# Substitutions in a minibinder against a PadR family regulator

The binder covers a mixed surface on its target, a bacterial PadR family transcriptional regulator. One part is helical, with exposed aromatic rings among charged side chains. The other is built from strands and a loop, and presents a tryptophan and several arginines.

Target sequence: MPDVSPPDVPLELLPGTVDLLVLRALVWGPLHGFAVACWVRRRTDGVLALEDAPLYKALHRLERRGDVVAEWGLSEHKRRARYYQLTPAGRARLGAEASAWRRYAAAVSRVLDPALDAALDPAPGV

Starting binder, 76 residues: MTFEEHEKIFDSMSPEEKEELLERYREYLRRHGYEDLDDEERDDLLEAFNNNSFSELSDDDKDYVLEAFYIVLENA

Predicted structure:
């Protein structure tokens, strides 16, 4: 057994990004909370994982804000299951926050890009 | 807590502990003004909990367990 941490540990989620991930997962239609977590993990090839506490905290926060609604749906076996669905306000929030995130991520990437050092700065050593 | 860690906890629970988990979840729903399960649906869900490991539960039933664990373990 290796004596070090597994190399495939998911990244720690940045503060304030969980709501965006949850809203994005719900674009395809109503999902229960476990399905949202599965969608995020699958979409990111395991790089990001929503654990239970952040996931359900975000779902309840989004519901209180009116960005999602939790409704009972009928399963194939006639048992009610609890599903979350975007409201019109939730769709608008997703659009605005995804746009802001793309702009922010692009800006941070430029700061971190060593290839831009050669294009934007004097020759190395100066 | 990871979902795998919840699976281990759930699979080790007695029927009485599973019933208490579900009752804590139902109390949370009522306290916050959410629609609750009726008694027939509660009984069906509890039967599924008592006859299946976590991995054998439907994804919908897994969601009940995981949300209830959030309430019991994180907001107790």
């Amino acid at each position: 057994m290796p004596d070090v941490s597994p190399p495939d540990v998911p990244l720690e989620l940045l503060p304030g990004t969980v709501d965006l991930l949850v809203l994005r997962a719900l674009v395809w239609g109503p999902l229960h909370g476990f399905a949202v977590a599965c969608w995020v993990r699958r979409r990111t090839d395991g790089v990001l994982a929503l654990e239970d506490a952040p996931l359900y905290k975000a779902l309840h926060r989004l519901e209180r804000r009116g960005d999602v609604v939790a409704e009972w749906g009928l399963s194939e076996h006639k048992r009610r299951a609890r599903y979350y669905q975007l409201t019109p306000a939730g769709r608008a929030r997703l659009g605005a926050e995804a746009s802001a995130w793309r702009r922010y991520a692009a800006a941070v990437s430029r700061v971190l890009d060593p290839a831009l050092d050669a294009a934007l700065d004097p020759a190395p050593g100066v | 807590m990871t979902f795998e860690e919840h699976e281990k906890i759930f699979d080790s629970m007695s029927p009485e502990e599973k019933e208490e988990l579900l009752e804590r979840y139902r109390e949370y729903l009522r306290r916050h003004g959410y629609e609750d399960l009726d008694d027939e649906e509660r009984d069906d869900l509890l039967e599924a909990f008592n006859n299946n490991s976590f991995s054998e539960l439907s994804d919908d039933d897994k969601d009940y367990v995981l949300e209830a664990f959030y309430i019991v373990l994180e907001n107790a």

The binder's fourth helix lies across target Phe34, Tyr56 and His60, and its first helix reaches target Glu51 and Asp52. Its second and third helices and the loop between them face the region around target Trp72, Arg79 and Arg80.

All structures and binding effects described here are computed predictions, not laboratory measurements. Each mutant is compared with its parent, the best design up to that point.

## 1. Asp44 to Glu

Asp44 to Glu, in the third helix, is likely a setback. The parent's aspartate has a backbone hydrogen bond with target Arg79. Glutamate keeps the charge and adds only a methylene, yet the mutant cannot be placed reliably on the target, so the cause is unclear. The starting design remains the parent.

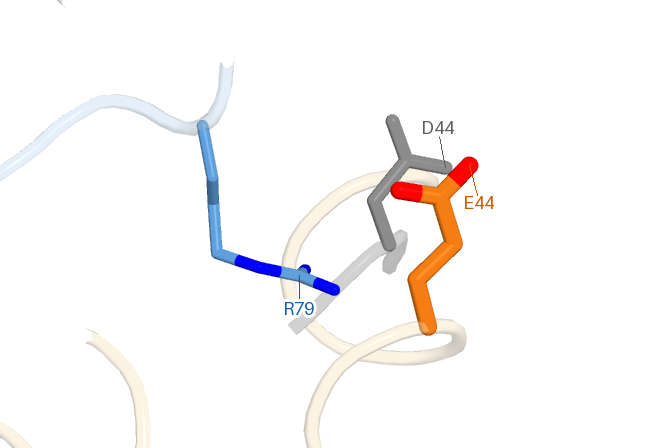
Asp44 to Glu beside target Arg79, with the old side chain in gray, the new one in orange and the target in blue. These views use one predicted model apiece and draw its polar contacts as dashes; the text counts only contacts that most of the models share.

## 2. His6 to Ala and Leu29 to Tyr

With His6 to Ala in the first helix and Leu29 to Tyr in the second, predicted affinity is gained. Alanine gives up the histidine's hydrogen bond and packing with target Asp52. Tyrosine keeps the leucine's contact with target Trp72 and also lies against target Arg82, a common pairing for an aromatic ring.

Elsewhere, binder Asp44 gains a salt bridge to target Arg79, while binder Glu67 loses its bridge to Arg82. Neither substitution can be credited alone, and both pass into the new parent.

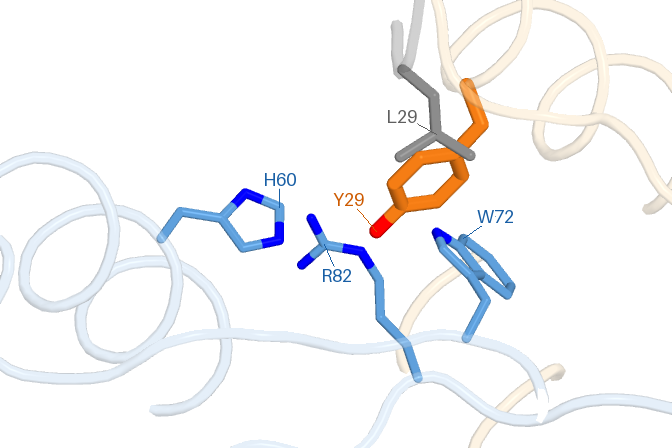
Leu29 to Tyr among target His60, Trp72 and Arg82.

## 3. Leu66 to Tyr

The bottom line on Leu66 to Tyr, in the fourth helix, is poorer predicted binding. Either side chain rests against target Phe34 and Tyr56, so the ring finds no new partner. Other contacts shift, with binder Tyr29 leaving target Trp72, which suggests that the extra bulk changes how the binder sits. Leu66 stays.

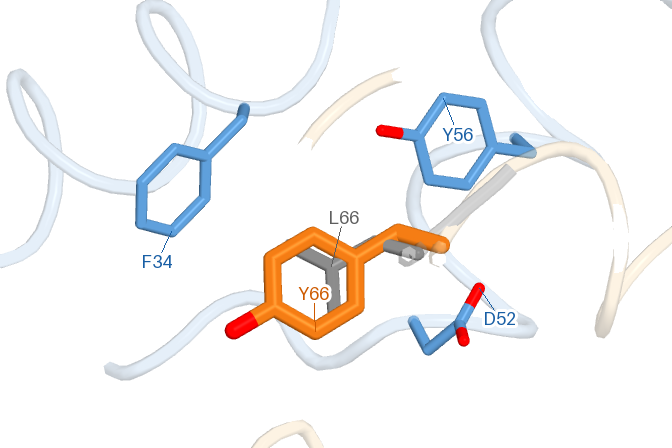
Leu66 to Tyr near target Phe34, Asp52 and Tyr56.

## 4. Asp63 to Met

In silico, the affinity of the Asp63 to Met mutant declines sharply relative to the parent. From the fourth helix, aspartate hydrogen bonds to target Tyr56 and to the backbone of target Gly33 and Phe34. Those backbone groups begin a helix, where exposed amides welcome a carboxylate. Methionine probably cannot fill that role, and no convincing complex emerges. Asp63 is kept.

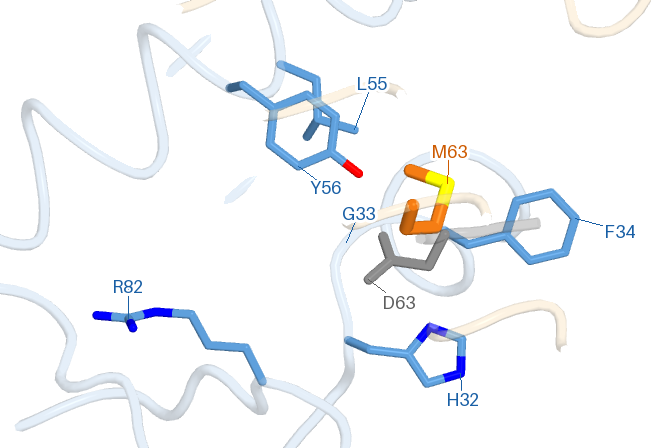
Asp63 to Met with target His32, Gly33, Phe34 and Tyr56.

## 5. Lys62 to Phe

Against the target, the Lys62 to Phe mutant is predicted to perform far worse than the parent. This fourth-helix lysine leans on target Phe34. A ring might seem a natural partner there, but the mutant has no well-defined binding mode, and the contacts do not reveal why. The parent keeps lysine.

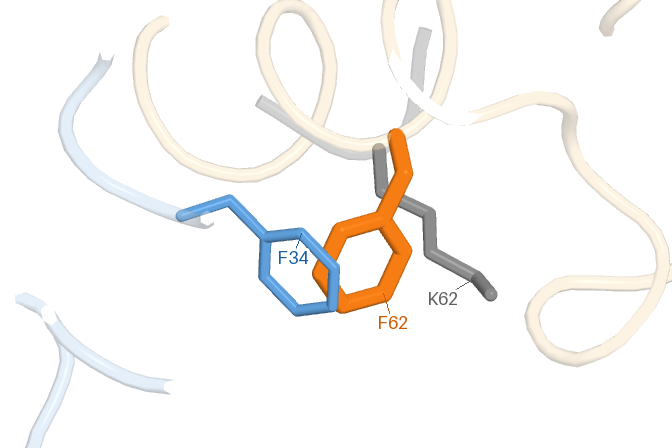
Lys62 to Phe, overlaid on the parent's pose, beside target Phe34.

## 6. Asp59 to Thr and Glu67 to Lys

With Asp59 to Thr and Glu67 to Lys, both in the fourth helix, the complex is likely looser than with the parent. Binder Asp59 touches target Phe34, while binder Glu67 contacts target Tyr56 and hydrogen bonds to target His60. The mutant's placement is uncertain. A positive charge near target Arg82 may be unwelcome, but either substitution could be responsible, and both are dropped.

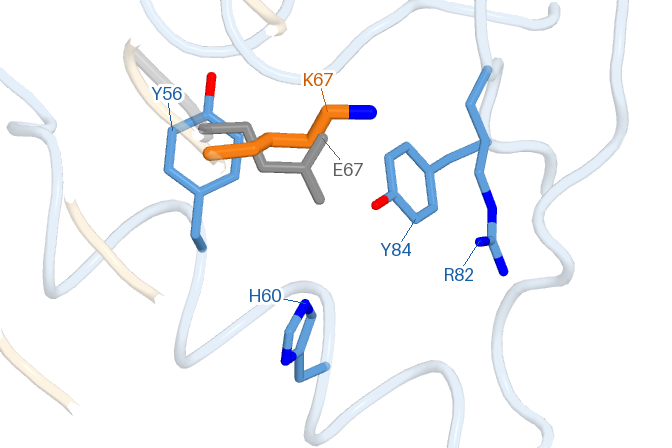
Glu67 to Lys among target Tyr56, His60, Arg82 and Tyr84.

## 7. Tyr34 to Lys

Tyr34 to Lys, in the loop after the binder's second helix, is likely an improvement. Tyrosine sits against target Trp72 and hydrogen bonds to target Arg82. Lysine instead forms a salt bridge with target Glu63 and a backbone hydrogen bond with Trp72, and binder Tyr64 regains contact with that tryptophan. These gains appear to outweigh having a like charge near Arg82. This mutant becomes the parent.

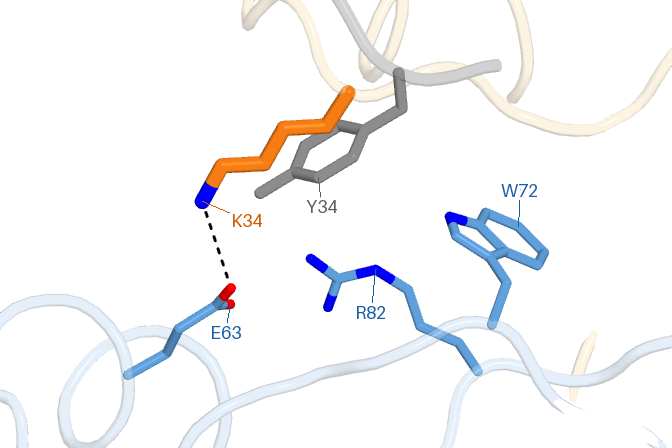
Tyr34 to Lys with target Glu63, Trp72 and Arg82.

## 8. Glu67 to Asn

As a result of Glu67 to Asn, much predicted affinity is lost. Asparagine still touches target Tyr56 and hydrogen bonds to target His60, but binder Tyr28 loses its hold on that histidine. The longer, charged glutamate may help organize this cluster in a way that a hydrogen bond alone cannot. Glu67 remains.

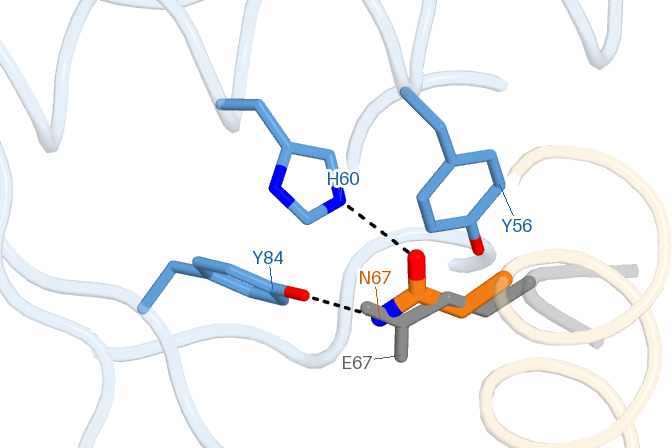
Glu67 to Asn near target Tyr56, His60 and Tyr84.

## 9. Asp60 to Trp and Tyr70 to Ser

The verdict on Asp60 to Trp with Tyr70 to Ser, both in the fourth helix, is far poorer predicted binding. The aspartate hydrogen bonds to target His32, Ser75 and Tyr83, and the tyrosine spreads over target Ala53, Tyr56, Lys57 and His60.

The mutant yields no dependable bound structure. Tryptophan may crowd a polar site, and serine may leave a broad patch uncovered, but their effects cannot be separated. Neither is carried forward.

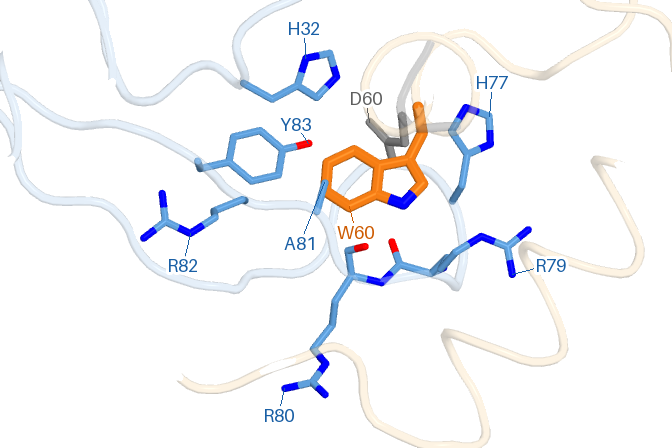
Asp60 to Trp, overlaid on the parent's pose, near target His32, Ala81 and Tyr83.

## 10. Ala6 to His and Tyr29 to Leu

With Ala6 to His and Tyr29 to Leu, computed affinity falls relative to the parent. These substitutions restore the starting residues while keeping Lys34. Histidine recovers its hydrogen bond to target Asp52, but binder Met1 loses its backbone bond to the same residue. Leucine contacts target Trp72, whereas tyrosine contacts target Arg82. The pairing of Ala6 and Tyr29 is thus favored again and stays, though each one's share remains unknown.

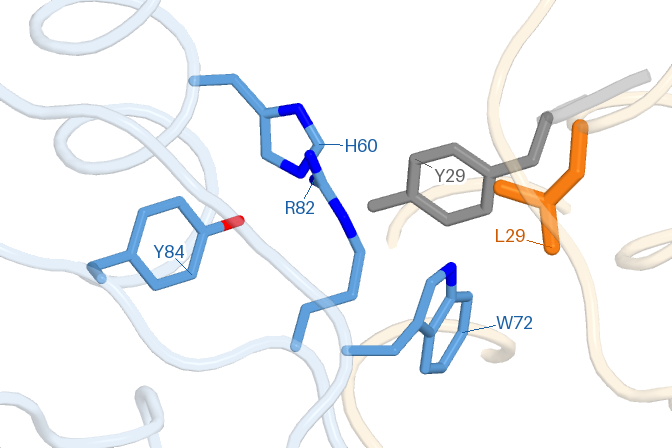
Tyr29 to Leu among target His60, Trp72, Arg82 and Tyr84.

## 11. Phe3 to Val and Asp36 to Glu

The mutant combining Phe3 to Val and Asp36 to Glu is expected to perform much worse than the parent. In the first helix, phenylalanine spans target Phe34, Ala37, Glu51 and Asp52, of which valine reaches only Phe34.

In the loop, aspartate touches target Trp72 and holds target Arg80 through a salt bridge and a backbone hydrogen bond, whereas glutamate merely grazes Arg80. Both sites lose contact, so either could account for the decline. The parent is unchanged.

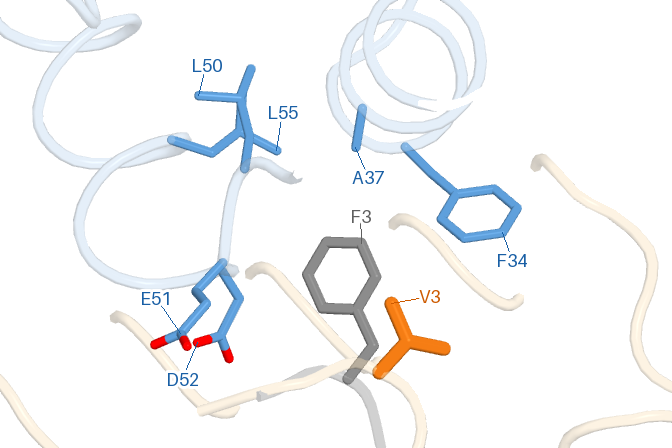
Phe3 to Val with target Phe34, Ala37, Glu51 and Asp52.

## 12. Asp63 to Ile

The complex bearing Asp63 to Ile is likely far looser than the parent's. Like methionine, isoleucine has no side-chain oxygen to offer target Tyr56 or the backbone of target Gly33 and Phe34, and again the binder's position is unresolved. Flexible and branched hydrophobic residues fare alike, which points to the missing carboxylate. Asp63 stays.

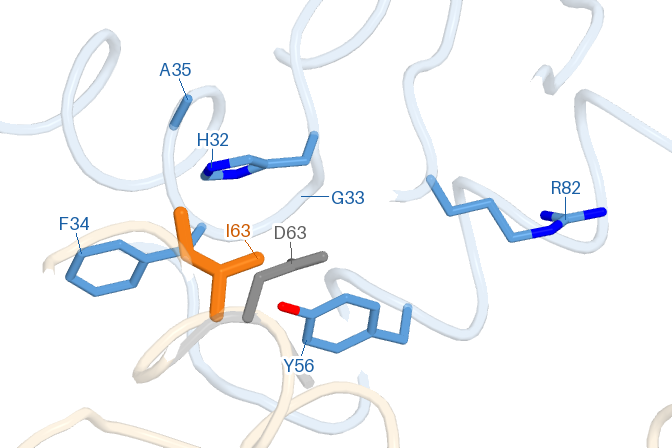
Asp63 to Ile, overlaid on the parent's pose, near target Gly33, Phe34 and Tyr56.

## 13. Phe3 to Tyr

Phe3 to Tyr is likely a major setback. Tyrosine keeps contact with target Phe34 and Glu51 and adds a hydrogen bond to the backbone of target Leu50, but no longer touches target Ala37 or Asp52. Accommodating the hydroxyl probably draws the ring out of its seat, costing more than the new bond returns. Phe3 is retained.

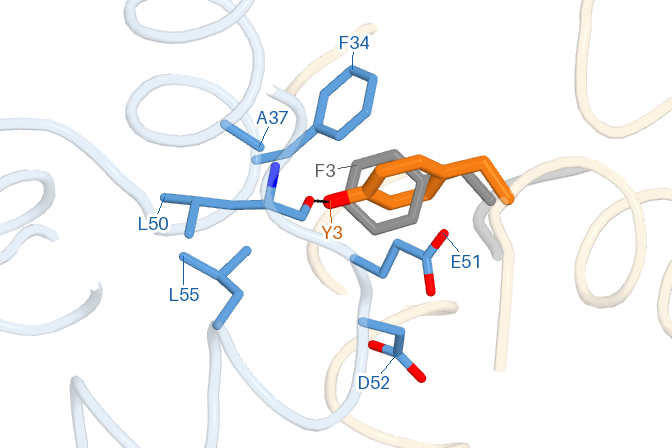
Phe3 to Tyr among target Phe34, Ala37, Leu50, Glu51 and Asp52.

## 14. Asp60 to Glu

Asp60 to Glu brings a gain in predicted affinity. Glutamate preserves the packing against target Ala81 and the hydrogen bond to target Tyr83, while those to target His32 and Ser75 disappear. The contacts do not explain the gain. Glu60 enters the new parent.

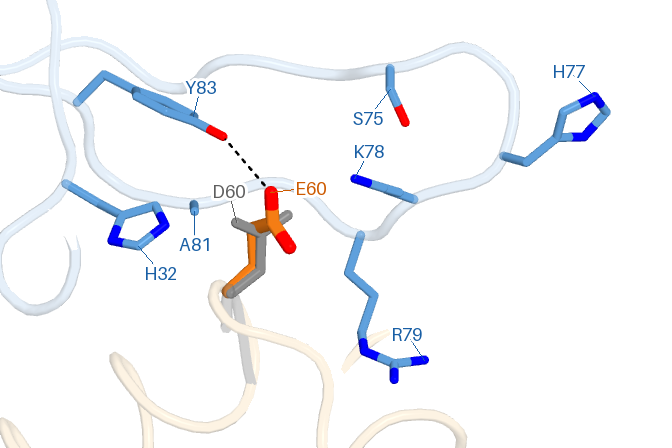
Asp60 to Glu with target His32, Ser75, Ala81 and Tyr83.

## 15. Tyr28 to Arg

The upshot of Tyr28 to Arg, in the second helix, is weaker predicted binding. Arginine still hydrogen bonds to target His60 but lacks the tyrosine's packing against it, suggesting that ring contact matters here. Binder Asp36 also loses its backbone hydrogen bond with target Arg80. Tyr28 stays.

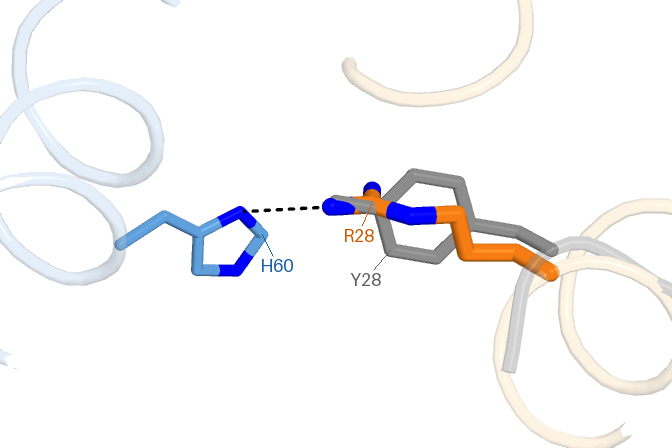
Tyr28 to Arg beside target His60.

## 16. Glu67 to Tyr

In silico, the Glu67 to Tyr mutant's affinity drops far below the parent's. Tyrosine keeps the glutamate's contacts with target Tyr56 and His60 and adds packing against the histidine. As with asparagine, however, binder Tyr28 parts from His60. A smaller and a larger neutral residue share this effect, so glutamate's charge and shape may both matter. The parent keeps Glu67.

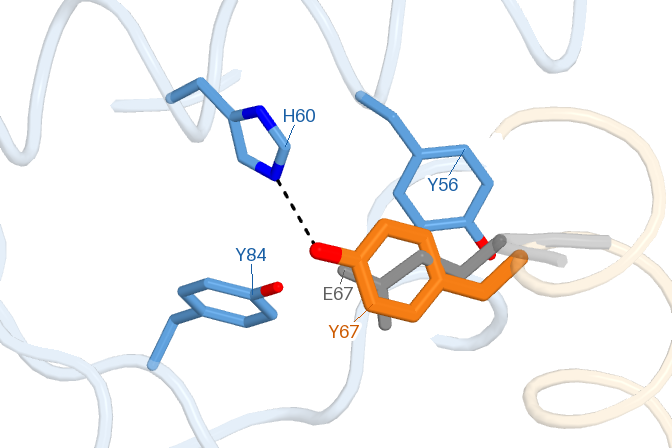
Glu67 to Tyr near target Tyr56, His60 and Tyr84.

## 17. Leu37 to Pro

The Leu37 to Pro mutant is predicted to perform about on par with the parent. This loop leucine only brushes target Arg80, while proline settles against target Trp72. Meanwhile, binder Asp36 loses its backbone hydrogen bond and binder Glu41 its salt bridge with Arg80. Gains and losses appear to cancel, and Leu37 remains.

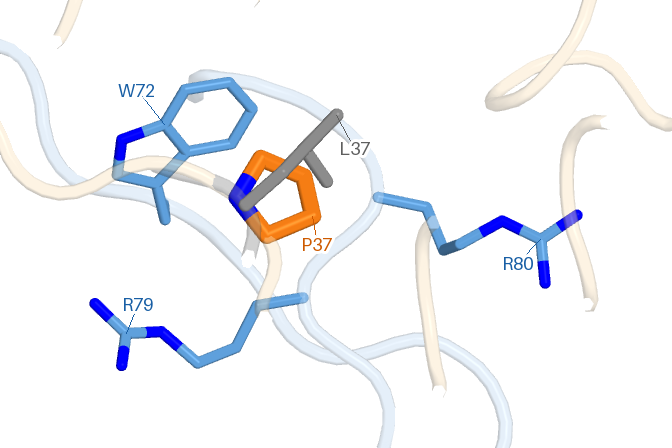
Leu37 to Pro with target Trp72, Arg79 and Arg80.

## 18. Tyr29 to Asp

With Tyr29 to Asp, the complex is likely looser than with the parent. Aspartate replaces packing against target Arg82 with a salt bridge, and binder Tyr64 loses its hydrogen bond to the backbone of target Arg80. Charged groups must shed water to pair, so the bridge may be worth less than the ring it replaces. Tyr29 is kept.

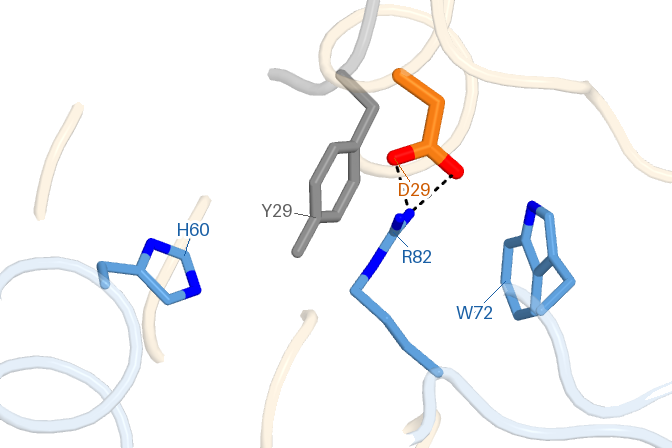
Tyr29 to Asp among target His60, Trp72 and Arg82.

## The resulting design and what the target favors

The best design is mutant 14, which carries His6 to Ala, Leu29 to Tyr, Tyr34 to Lys and Asp60 to Glu. Its predicted binding is far better than that of the start, and its interface is modelled with confidence.

Final sequence: MTFEEAEKIFDSMSPEEKEELLERYREYYRRHGKEDLDDEERDDLLEAFNNNSFSELSDEDKDYVLEAFYIVLENA

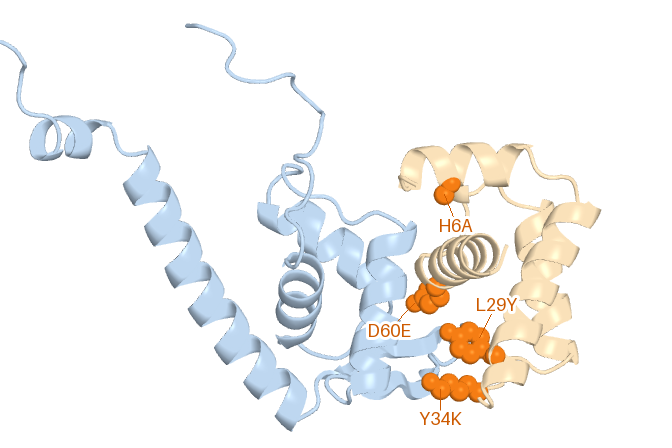
The whole final complex, with the target in pale blue, the binder in pale orange and side chains that differ from the start as orange spheres.

The predictions favor a fourth helix anchored by acidic side chains: Asp63 at the backbone of target Gly33 and Phe34, Glu67 at target His60, and Glu60 beside target Tyr83. Around them, binder Lys62, Leu66 and Tyr70 cover the target's aromatic patch, although Tyr70 is never tested alone.

Outside that helix, they favor phenylalanine at binder position 3, tyrosine at 28 against target His60, and lysine at 34 near target Glu63. Tyrosine at binder position 29, against target Arg82, does well in combination with alanine at 6. Acidic binder residues meet target Arg79 and Arg80, and binder position 37 tolerates proline.

The predictions argue against hydrophobic replacements for binder Asp63, removal of the negative charge at 67, aromatic bulk at 62 or 66, a hydroxyl on the ring at 3, and a longer acid at 44. They also caution against trading established ring packing for a new hydrogen bond or salt bridge at binder positions 3 and 29.